The surface this nanobody covered on its target, a DUF6318 domain-containing protein from an unclassified Aeromicrobium, combined a helical face, neighbouring strands and loops, with lysines set among aromatic and aliphatic side chains. None of these binders was made or assayed, and all structures and binding effects are predictions.

Target sequence: MPPQASEDSPEGAAAFVKHYVDVFNYAAATGDVDELSRLSSPDCEGCQKYASKFRAIYSGGDRIAEKLWTLSDSDLLISRHMRVTAVINVNKGHGQTQPYKFNFDLPNEAPFVVEQLTLEETS

Starting nanobody: QVQLVETGGGLVQTGGSLRLSCKASGRTDGRYAMGWFRQAPGKERDFVAKINWSGSSTTYADSVKGRFTISRDNASNMVYLLMNNLKPEDTAVYYCAALEKDILLHYYAAAYDYWGQGTQVTVSS

Structure prediction before any mutation:
């Protein structure tokens, strides 16, 4: 994990989320969810759902061939209570990519883990 | 936990239409995204369509876009697949599937939590 991602600051929170996206993509590309799980709270339902499904896909003999998440540095917003909102271009497979807003809820201070990962839904 | 039962399959001529129905029962208080898959003989289950819990977002495989429409009625716990302009290559067993908490991995059958038993659709030339 990059040193900046461990800093107790808004910049540290942003760096942590960028690192988390890289770890997420590694888990998606390999089925190895160990680091993703380490950076995720056991109570983070969204995090655990992704980890579980990556394991299921790879144990079933399938693979995720394309990078799932693409995050632009300009697409992060840090709000109160250390919520980082990110616009992530999600590769849904078969050449279909769409932007989605995800909320990363972090502890109020370092060391960071993702306490909740949620997709903002339109009504 | 959740049981899914498909109905509405059958034999239809090329160019014809069918509407498949999927009834969800059991523990239906969750917010499920719902999908349709199909499996032709000797092939893997292929994604057909997905609808989110509210019905506000739908996704289709390229091979069915413009011909198939997914919809849902949450009051009756029903999901529908209206299939128009059917072709022989649409012949398959069609499966309804439910995904607890949409994580945008809808193309992968292994991502879905609950499955129906399937209904046969046969399109004659």
């Amino acid at each position: 994990m990059p040193p900046q991602a461990s800093e107790d600051s808004p910049e540290g929170a942003a760096a942590f989320v960028k690192h988390y996206v890289d770890v997420f993509n590694y888990a998606a590309a390999t089925g190895d969810v160990d680091e993703l799980s380490r950076l995720s709270s056991p109570d983070c339902e969204g995090c655990q759902k992704y980890a579980s499904k990556f394991r299921a896909i790879y144990s079933g003999g399938d693979r995720i061939a394309e990078k799932l998440w693409t995050l632009s540095d300009s697409d992060l917003l840090i709000s109160r209570h250390m919520r980082v909102t990110a616009v992530i271009n999600v590769n849904k497979g078969h050449g279909q990519t769409q932007p989605y807003k995800f909320n990363f809820d972090l502890p109020n201070e370092a060391p960071f883990v993702v306490e909740q990962l949620t997709l903002e839904e339109t009504s | 936990q959740v049981q899914l039962v498909e109905t509405g399959g059958g034999l239809v001529q090329t160019g014809g239409s069918l509407r498949l129905s999927c009834k969800a029962s059991g523990r239906t208080d969750g917010r499920y995204a719902m999908g349709w898959f199909r499996q032709a003989p000797g092939k893997e289950r292929d994604f057909v369509a997905k609808i989110n819990w509210s019905g506000s977002s739908t996704t289709y495989a390229d091979s069915v876009k413009g011909r198939f429409t997914i919809s849902r009625d949450n009051a009756s716990n029903m999901v529908y697949l209206l299939m128009n302009n059917l072709k022989p290559e649409d012949t398959a067993v069609y499966y309804c599937a439910a995904l607890e908490k949409d994580i945008l991995l809808h193309y992968y059958a292994a991502a879905y939590d609950y499955w129906g038993q399937g209904t046969q659709v046969t399109v004659s030339s």

Numbering runs sequentially along each chain. At the start, the binder's CDR3 carried the interface. Its Ile103 lay against the target's helical Lys49, Tyr50 and Lys53, Leu104 reached the strands, and Asp113 formed salt bridges with both those lysines. Each round mutated the baseline, the best design up to that point.

## Round 1: Leu99Thr

In simulations of the complex, the Leu99Thr variant was predicted to bind more favorably than the starting design. This CDR3 leucine had only grazed the target's Lys49, whereas threonine hydrogen-bonded to it, so a small polar group probably suited the lysine better. The binder's Ala110 also gained a backbone hydrogen bond to target Lys53. The variant became the baseline.

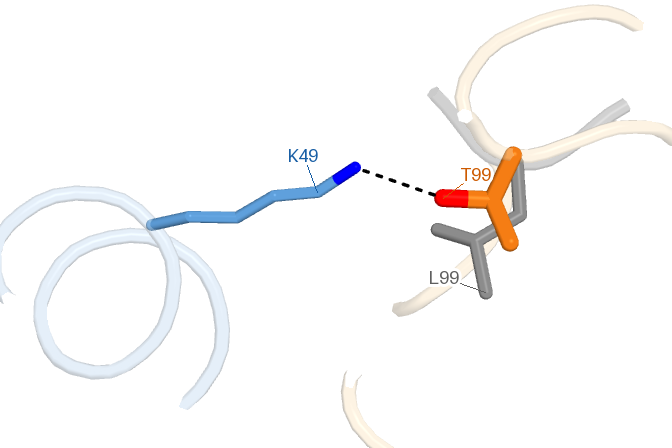
Leu99Thr beside target Lys49, with the old side chain gray, the new one orange and target residues blue. Each close-up shows one of several predicted models, with close polar atoms joined by dashes; the discussion ignores those that don't recur across predictions.

## Round 2: Trp53Lys/Ala110Met

With Trp53Lys/Ala110Met, the complex was predicted to form far less readily than the baseline's, and no reliable pose emerged. The binder's Trp53, in CDR2, had hardly touched the target, while Ala110 sat against the helix at target Ala56 and Ile57. Methionine may have been too bulky there, though losing the tryptophan could also have mattered.

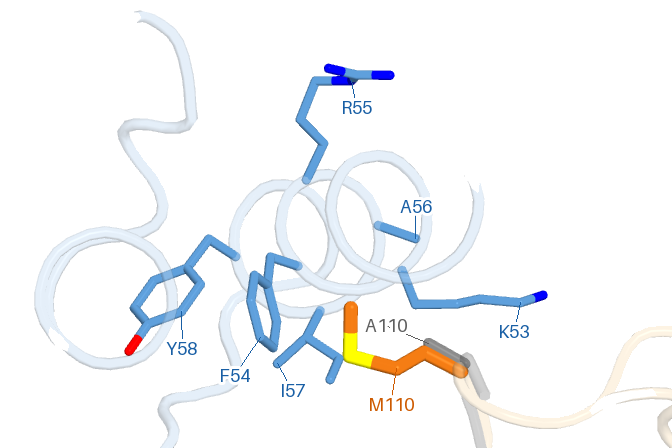
Ala110Met laid onto the earlier pose, beside target residues Lys53 through Tyr58.

## Round 3: His106Phe/Tyr107Gly

If tested, His106Phe/Tyr107Gly would be expected to come out far ahead of the baseline. Phenylalanine kept the histidine's contact with target Lys92, whose long aliphatic stem can suit a nonpolar ring. Glycine gave up the tyrosine's packing against target Lys92, Gly93 and His94.

Elsewhere, the binder's framework Phe47 now met target His94, and its CDR2 Ser57 hydrogen-bonded to target Gln98. Removing the tyrosine may have let the nanobody body approach, although neither mutation was tried alone. Both were carried forward, with Thr99's hydrogen bond among the contacts lost.

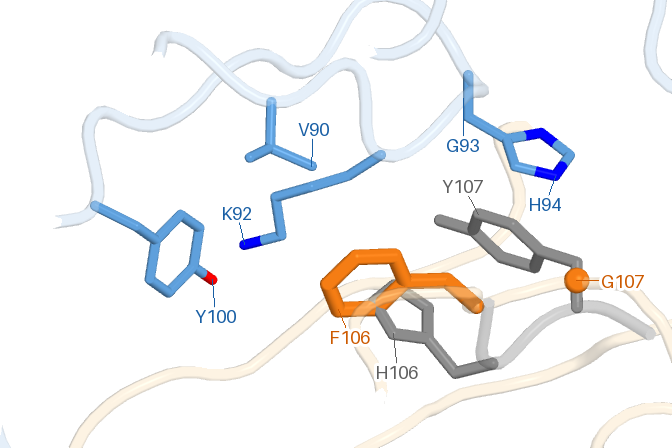
His106Phe/Tyr107Gly with target Val90, Lys92, Gly93, His94 and Tyr100.

## Round 4: Lys101Tyr/Ala110Leu

According to the model, Lys101Tyr/Ala110Leu likely diminished binding greatly, and the variant could not be placed with confidence. The CDR3 Lys101 had only brushed target Leu119. Ala110 was again enlarged beside target Ala56 and Ile57, which suggested limited room, but again a second mutation clouded the cause.

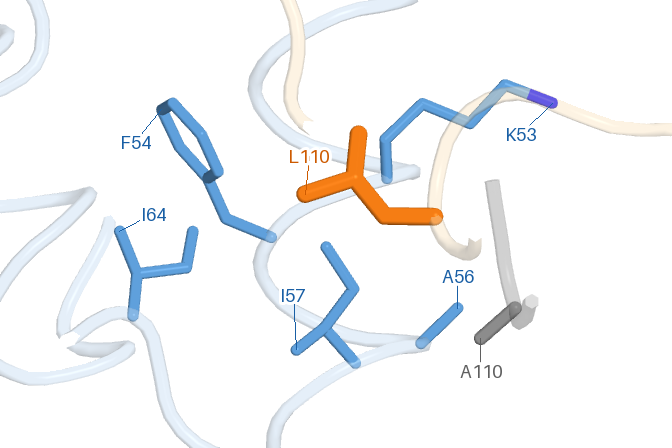
Ala110Leu superimposed on the earlier pose, with target Lys53, Phe54, Ala56, Ile57 and Ile64.

## Round 5: Leu104Asn/Tyr108Lys

Leu104Asn/Tyr108Lys seemed, in the prediction, to bind far less strongly than the baseline, with no dependable binding mode. The binder's Leu104 had nestled among target Val90, Tyr100, Phe102 and Leu119, while its Tyr108 covered target Ile57 and Ile64. An amide and a charge were presumably poor replacements on these greasy patches.

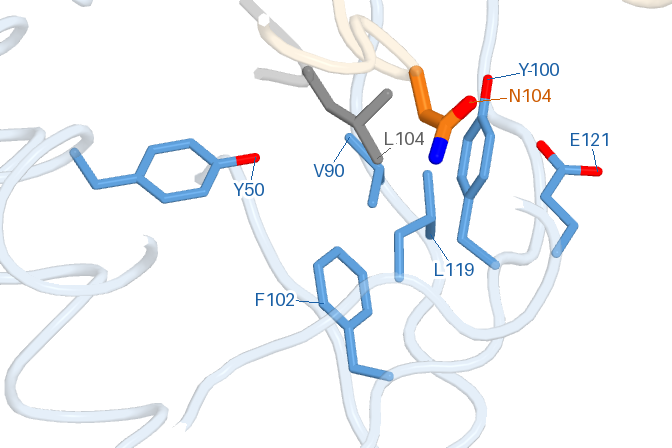
Leu104Asn laid onto the earlier pose, among target Tyr50, Val90, Tyr100, Phe102, Leu119 and Glu121.

## Round 6: Ile103Leu/Leu104Pro

Ile103Leu/Leu104Pro, within CDR3, strongly disfavored binding in the model and left the pose uncertain. Ile103 had rested on the target's helix, and Leu104 had made a backbone hydrogen bond to target Tyr50. Proline is shorter, lacks a backbone NH and constrains the loop, any of which might have hurt, as might the altered branching at 103.

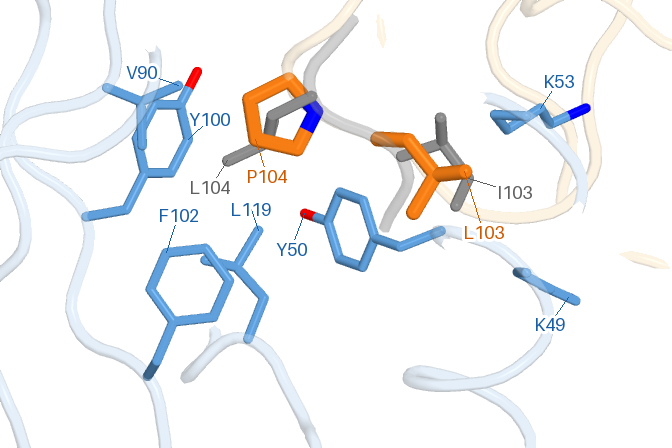
Ile103Leu/Leu104Pro with target Lys49, Tyr50, Lys53, Val90, Tyr100, Phe102 and Leu119.

## Round 7: Ser57Glu/Ile103Met

In the simulated complex, Ser57Glu/Ile103Met was predicted to bind more favorably than the baseline. The CDR2 serine had hydrogen-bonded to target Lys92 and Gln98. The longer glutamate let go of Lys92, kept Gln98, and both hydrogen-bonded to and lay against target Tyr100. Methionine covered the same target residues as isoleucine: Lys49, Tyr50 and Lys53. The added contacts pointed to the glutamate, but the credit could not be divided. This pair joined the baseline.

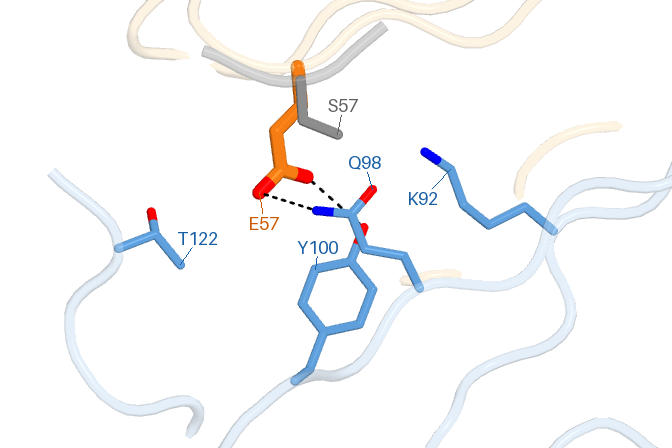
Ser57Glu with target Lys92, Gln98, Tyr100 and Thr122.

## Round 8: Met103Leu

With Met103Leu, the complex was expected to form far less readily. Leucine touched the same helical residues and even added a backbone hydrogen bond to target Tyr50. However, the binder's Glu100 lost its salt bridge to target Lys49, and its framework Asp62 lost a backbone hydrogen bond to target His94. Since isoleucine and methionine had both served here, leucine's particular shape may have shifted the binder's seating.

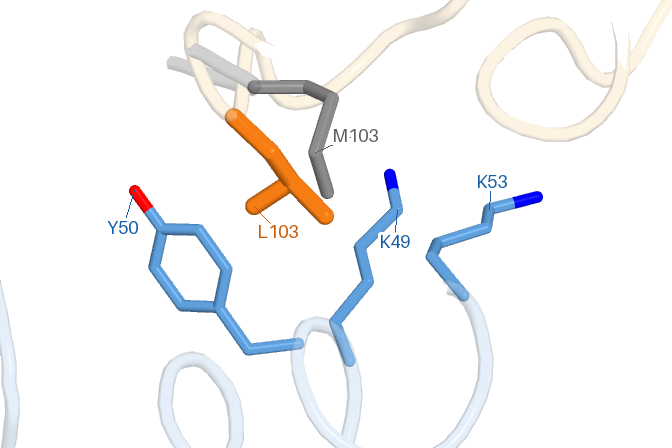
Met103Leu against target Lys49, Tyr50 and Lys53.

## Round 9: Leu104Ile/Tyr108Ala

In a test, Leu104Ile/Tyr108Ala should fall far behind the baseline, according to a prediction that found no convincing pose. Isoleucine moved the branch point of the side chain facing the target's strands, and alanine removed the ring covering target Ile57 and Ile64. Either could have spoiled the nonpolar fit.

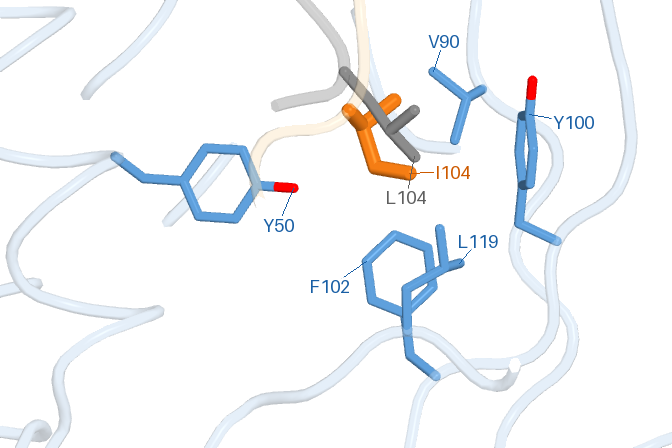
Leu104Ile with target Tyr50, Val90, Tyr100, Phe102 and Leu119.

## Round 10: Ser56Thr/Leu104Pro

The model indicated that Ser56Thr/Leu104Pro likely weakened binding severely, and it settled on no trustworthy arrangement. Ser56 in CDR2 had no persistent target contact, so suspicion fell mainly on proline displacing the well-buried leucine, as in round 6.

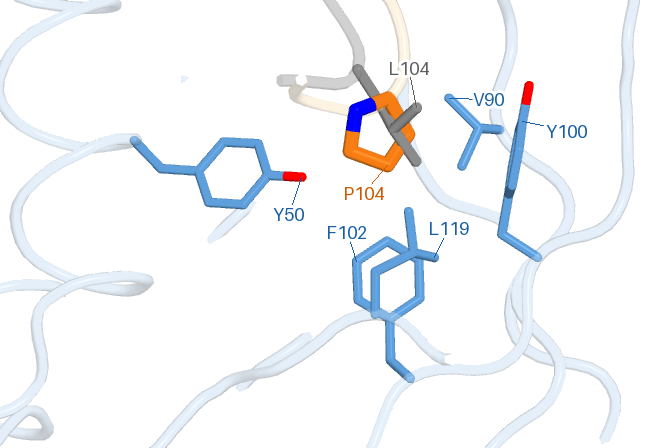
Leu104Pro with target Tyr50, Val90, Tyr100, Phe102 and Leu119.

## Round 11: Glu57Asn/Ala111Ser

Glu57Asn/Ala111Ser appeared to bind far less strongly than the baseline when modelled. The shorter, neutral asparagine kept the hydrogen bond to target Tyr100, but lost the packing against it and the bond to target Gln98. In CDR3, Ser111 made a backbone hydrogen bond to target Lys53, which alanine had scarcely touched. As in round 8, the binder's Glu100 and Asp62 lost their bonds to the target, and new contacts, including a salt bridge from binder Lys101 to target Glu45, apparently did not compensate.

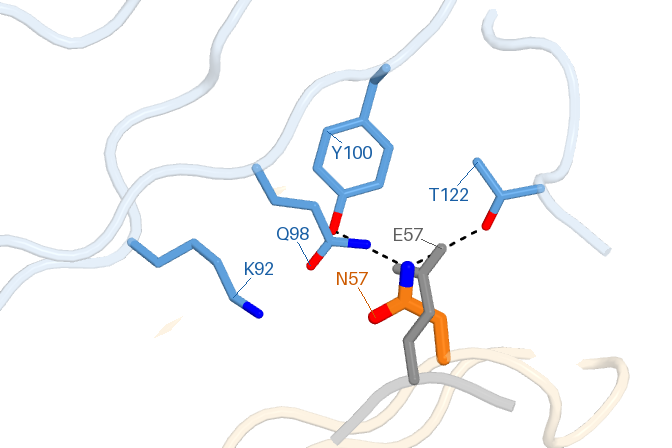
Glu57Asn with target Lys92, Gln98, Tyr100 and Thr122.

## Round 12: Thr58Ser/Leu104Arg

Thr58Ser/Leu104Arg was computed to disfavor binding heavily, leaving no credible placement. The CDR2 threonine had only skimmed target Lys92 and Gln96. The likelier cause was arginine, which would bring a long, charged side chain into Leu104's hydrophobic pocket.

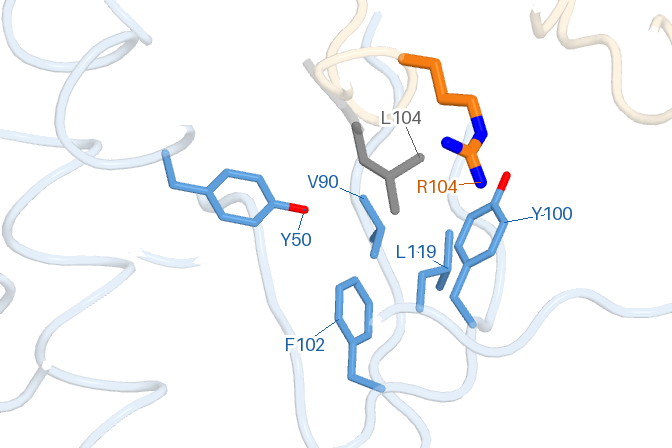
Leu104Arg with target Tyr50, Val90, Tyr100, Phe102 and Leu119.

## Round 13: Ser56Leu/Leu105Met

In simulations, Ser56Leu/Leu105Met was predicted to bind far less favorably than the baseline. Position 56 still made no lasting contact. The CDR3 Leu105 had leaned on target Tyr50, Lys53 and Phe54, whereas methionine kept Phe54 and reached toward target Ile64 and Leu68. The pose shifted: the binder's Gly107 gained a backbone hydrogen bond to target Lys92, but its Glu57 lost hold of target Gln98 and Tyr100. A new fit for CDR3 may have come at CDR2's expense.

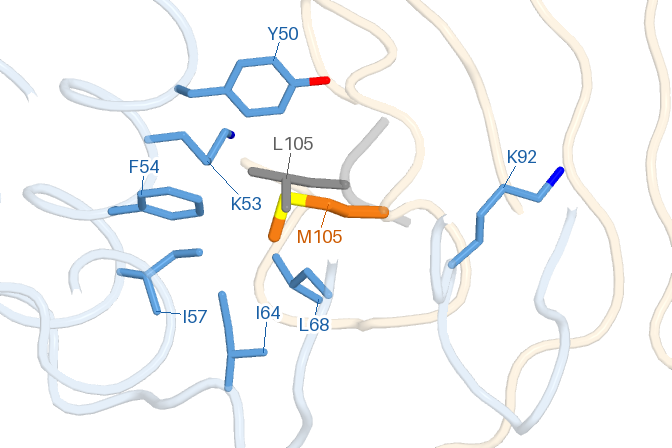
Leu105Met with target Tyr50, Lys53, Phe54, Ile57, Ile64, Leu68 and Lys92.

## Round 14: Glu100Asp/Asp113Gln

With Glu100Asp/Asp113Gln, both in CDR3, the complex was predicted to form less readily. Aspartate at 100 preserved the packing and salt bridge with target Lys49. Neutral Gln113 lost the salt bridge to target Lys53 and found no stable partner, and the binder's Leu105 also left that lysine. The missing charge pair seemed the more probable cause.

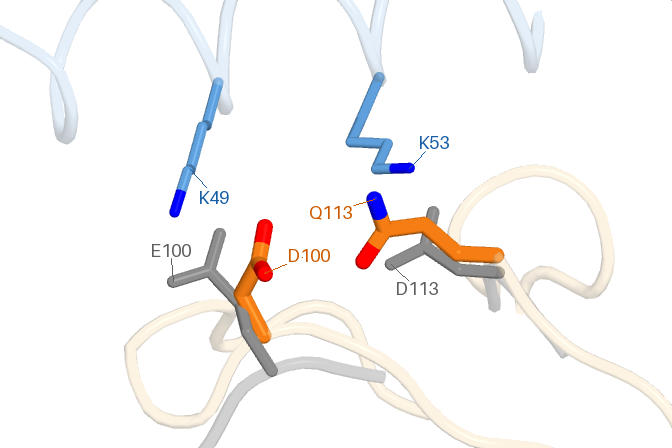
Glu100Asp/Asp113Gln with target Lys49 and Lys53.

## Round 15: Thr59Gln/Leu104Ile

If assayed, Thr59Gln/Leu104Ile would be expected to trail the baseline by a wide margin, and its pose was unresolved. Thr59 in CDR2 had rested against target Lys92 and hydrogen-bonded to it. The longer glutamine might have upset that pairing, but isoleucine was simultaneously reshaping the contact at 104.

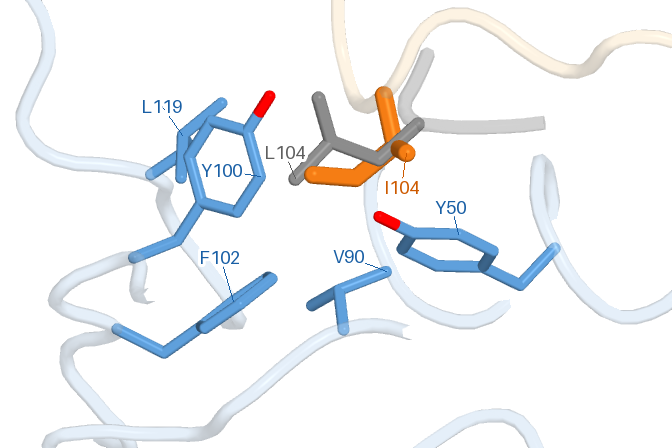
Leu104Ile with target Tyr50, Val90, Tyr100, Phe102 and Leu119.

## Round 16: Leu104Ile

By the model's account, Leu104Ile alone likely reduced binding sharply. Isoleucine still met target Val90, Tyr100 and Leu119, and added Lys92, but lost Phe102 and the backbone hydrogen bond to Tyr50. The binder's Glu100 and Asp62 again lost their bonds to the target. Branching next to the backbone probably kept it from seating as leucine did, so this mutation could have accounted for much of the decline in rounds 9 and 15.

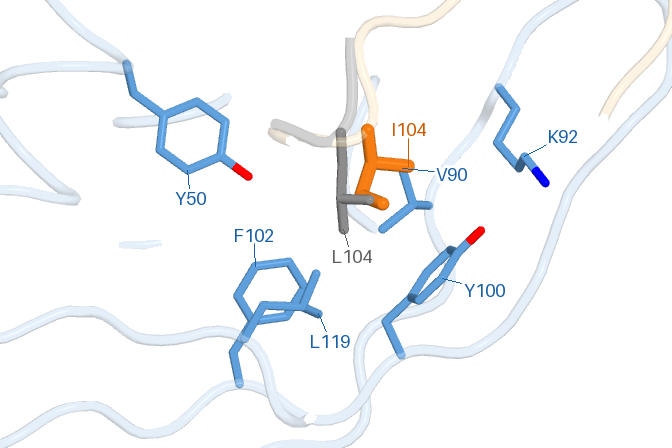
Leu104Ile with target Tyr50, Val90, Lys92, Tyr100, Phe102 and Leu119.

## What the target wants

The best design was the one from round 7, carrying Ser57Glu/Leu99Thr/Ile103Met/His106Phe/Tyr107Gly. It was predicted to bind far better than the start, with a confidently modelled interface.

Final nanobody: QVQLVETGGGLVQTGGSLRLSCKASGRTDGRYAMGWFRQAPGKERDFVAKINWSGSETTYADSVKGRFTISRDNASNMVYLLMNNLKPEDTAVYYCAATEKDMLLFGYAAAYDYWGQGTQVTVSS

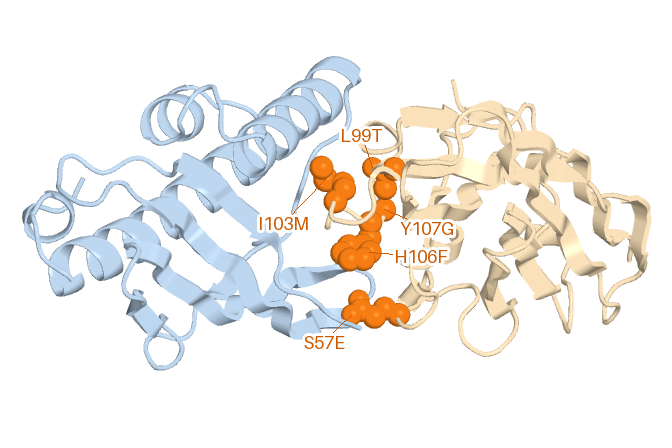
The final complex, with the target pale blue, the binder pale orange and side chains that differ from the start as orange spheres.

The predictions favored a closely fitted hydrophobic CDR3 core. Leucine at binder position 104 suited the target's Val90, Tyr100, Phe102 and Leu119, with Met103 and Leu105 on the helix, Tyr108 over target Ile57 and Ile64, and a small Ala110 beside target Ala56. Around that core, they favored acids at binder positions 100 and 113 for target Lys49 and Lys53, and Glu57 reaching target Gln98 and Tyr100. The binder's Phe106 and Thr59 flanked target Lys92, and Gly107 perhaps left room for the framework to meet target His94.

The clearest changes to avoid were isoleucine at 104 and leucine at 103, each costly alone in the model despite looking conservative. Paired mutations also argued, less directly, against polar residues or proline at 104, bulk at 110, losing the ring at 108, methionine at 105, asparagine at 57 and neutralizing 113.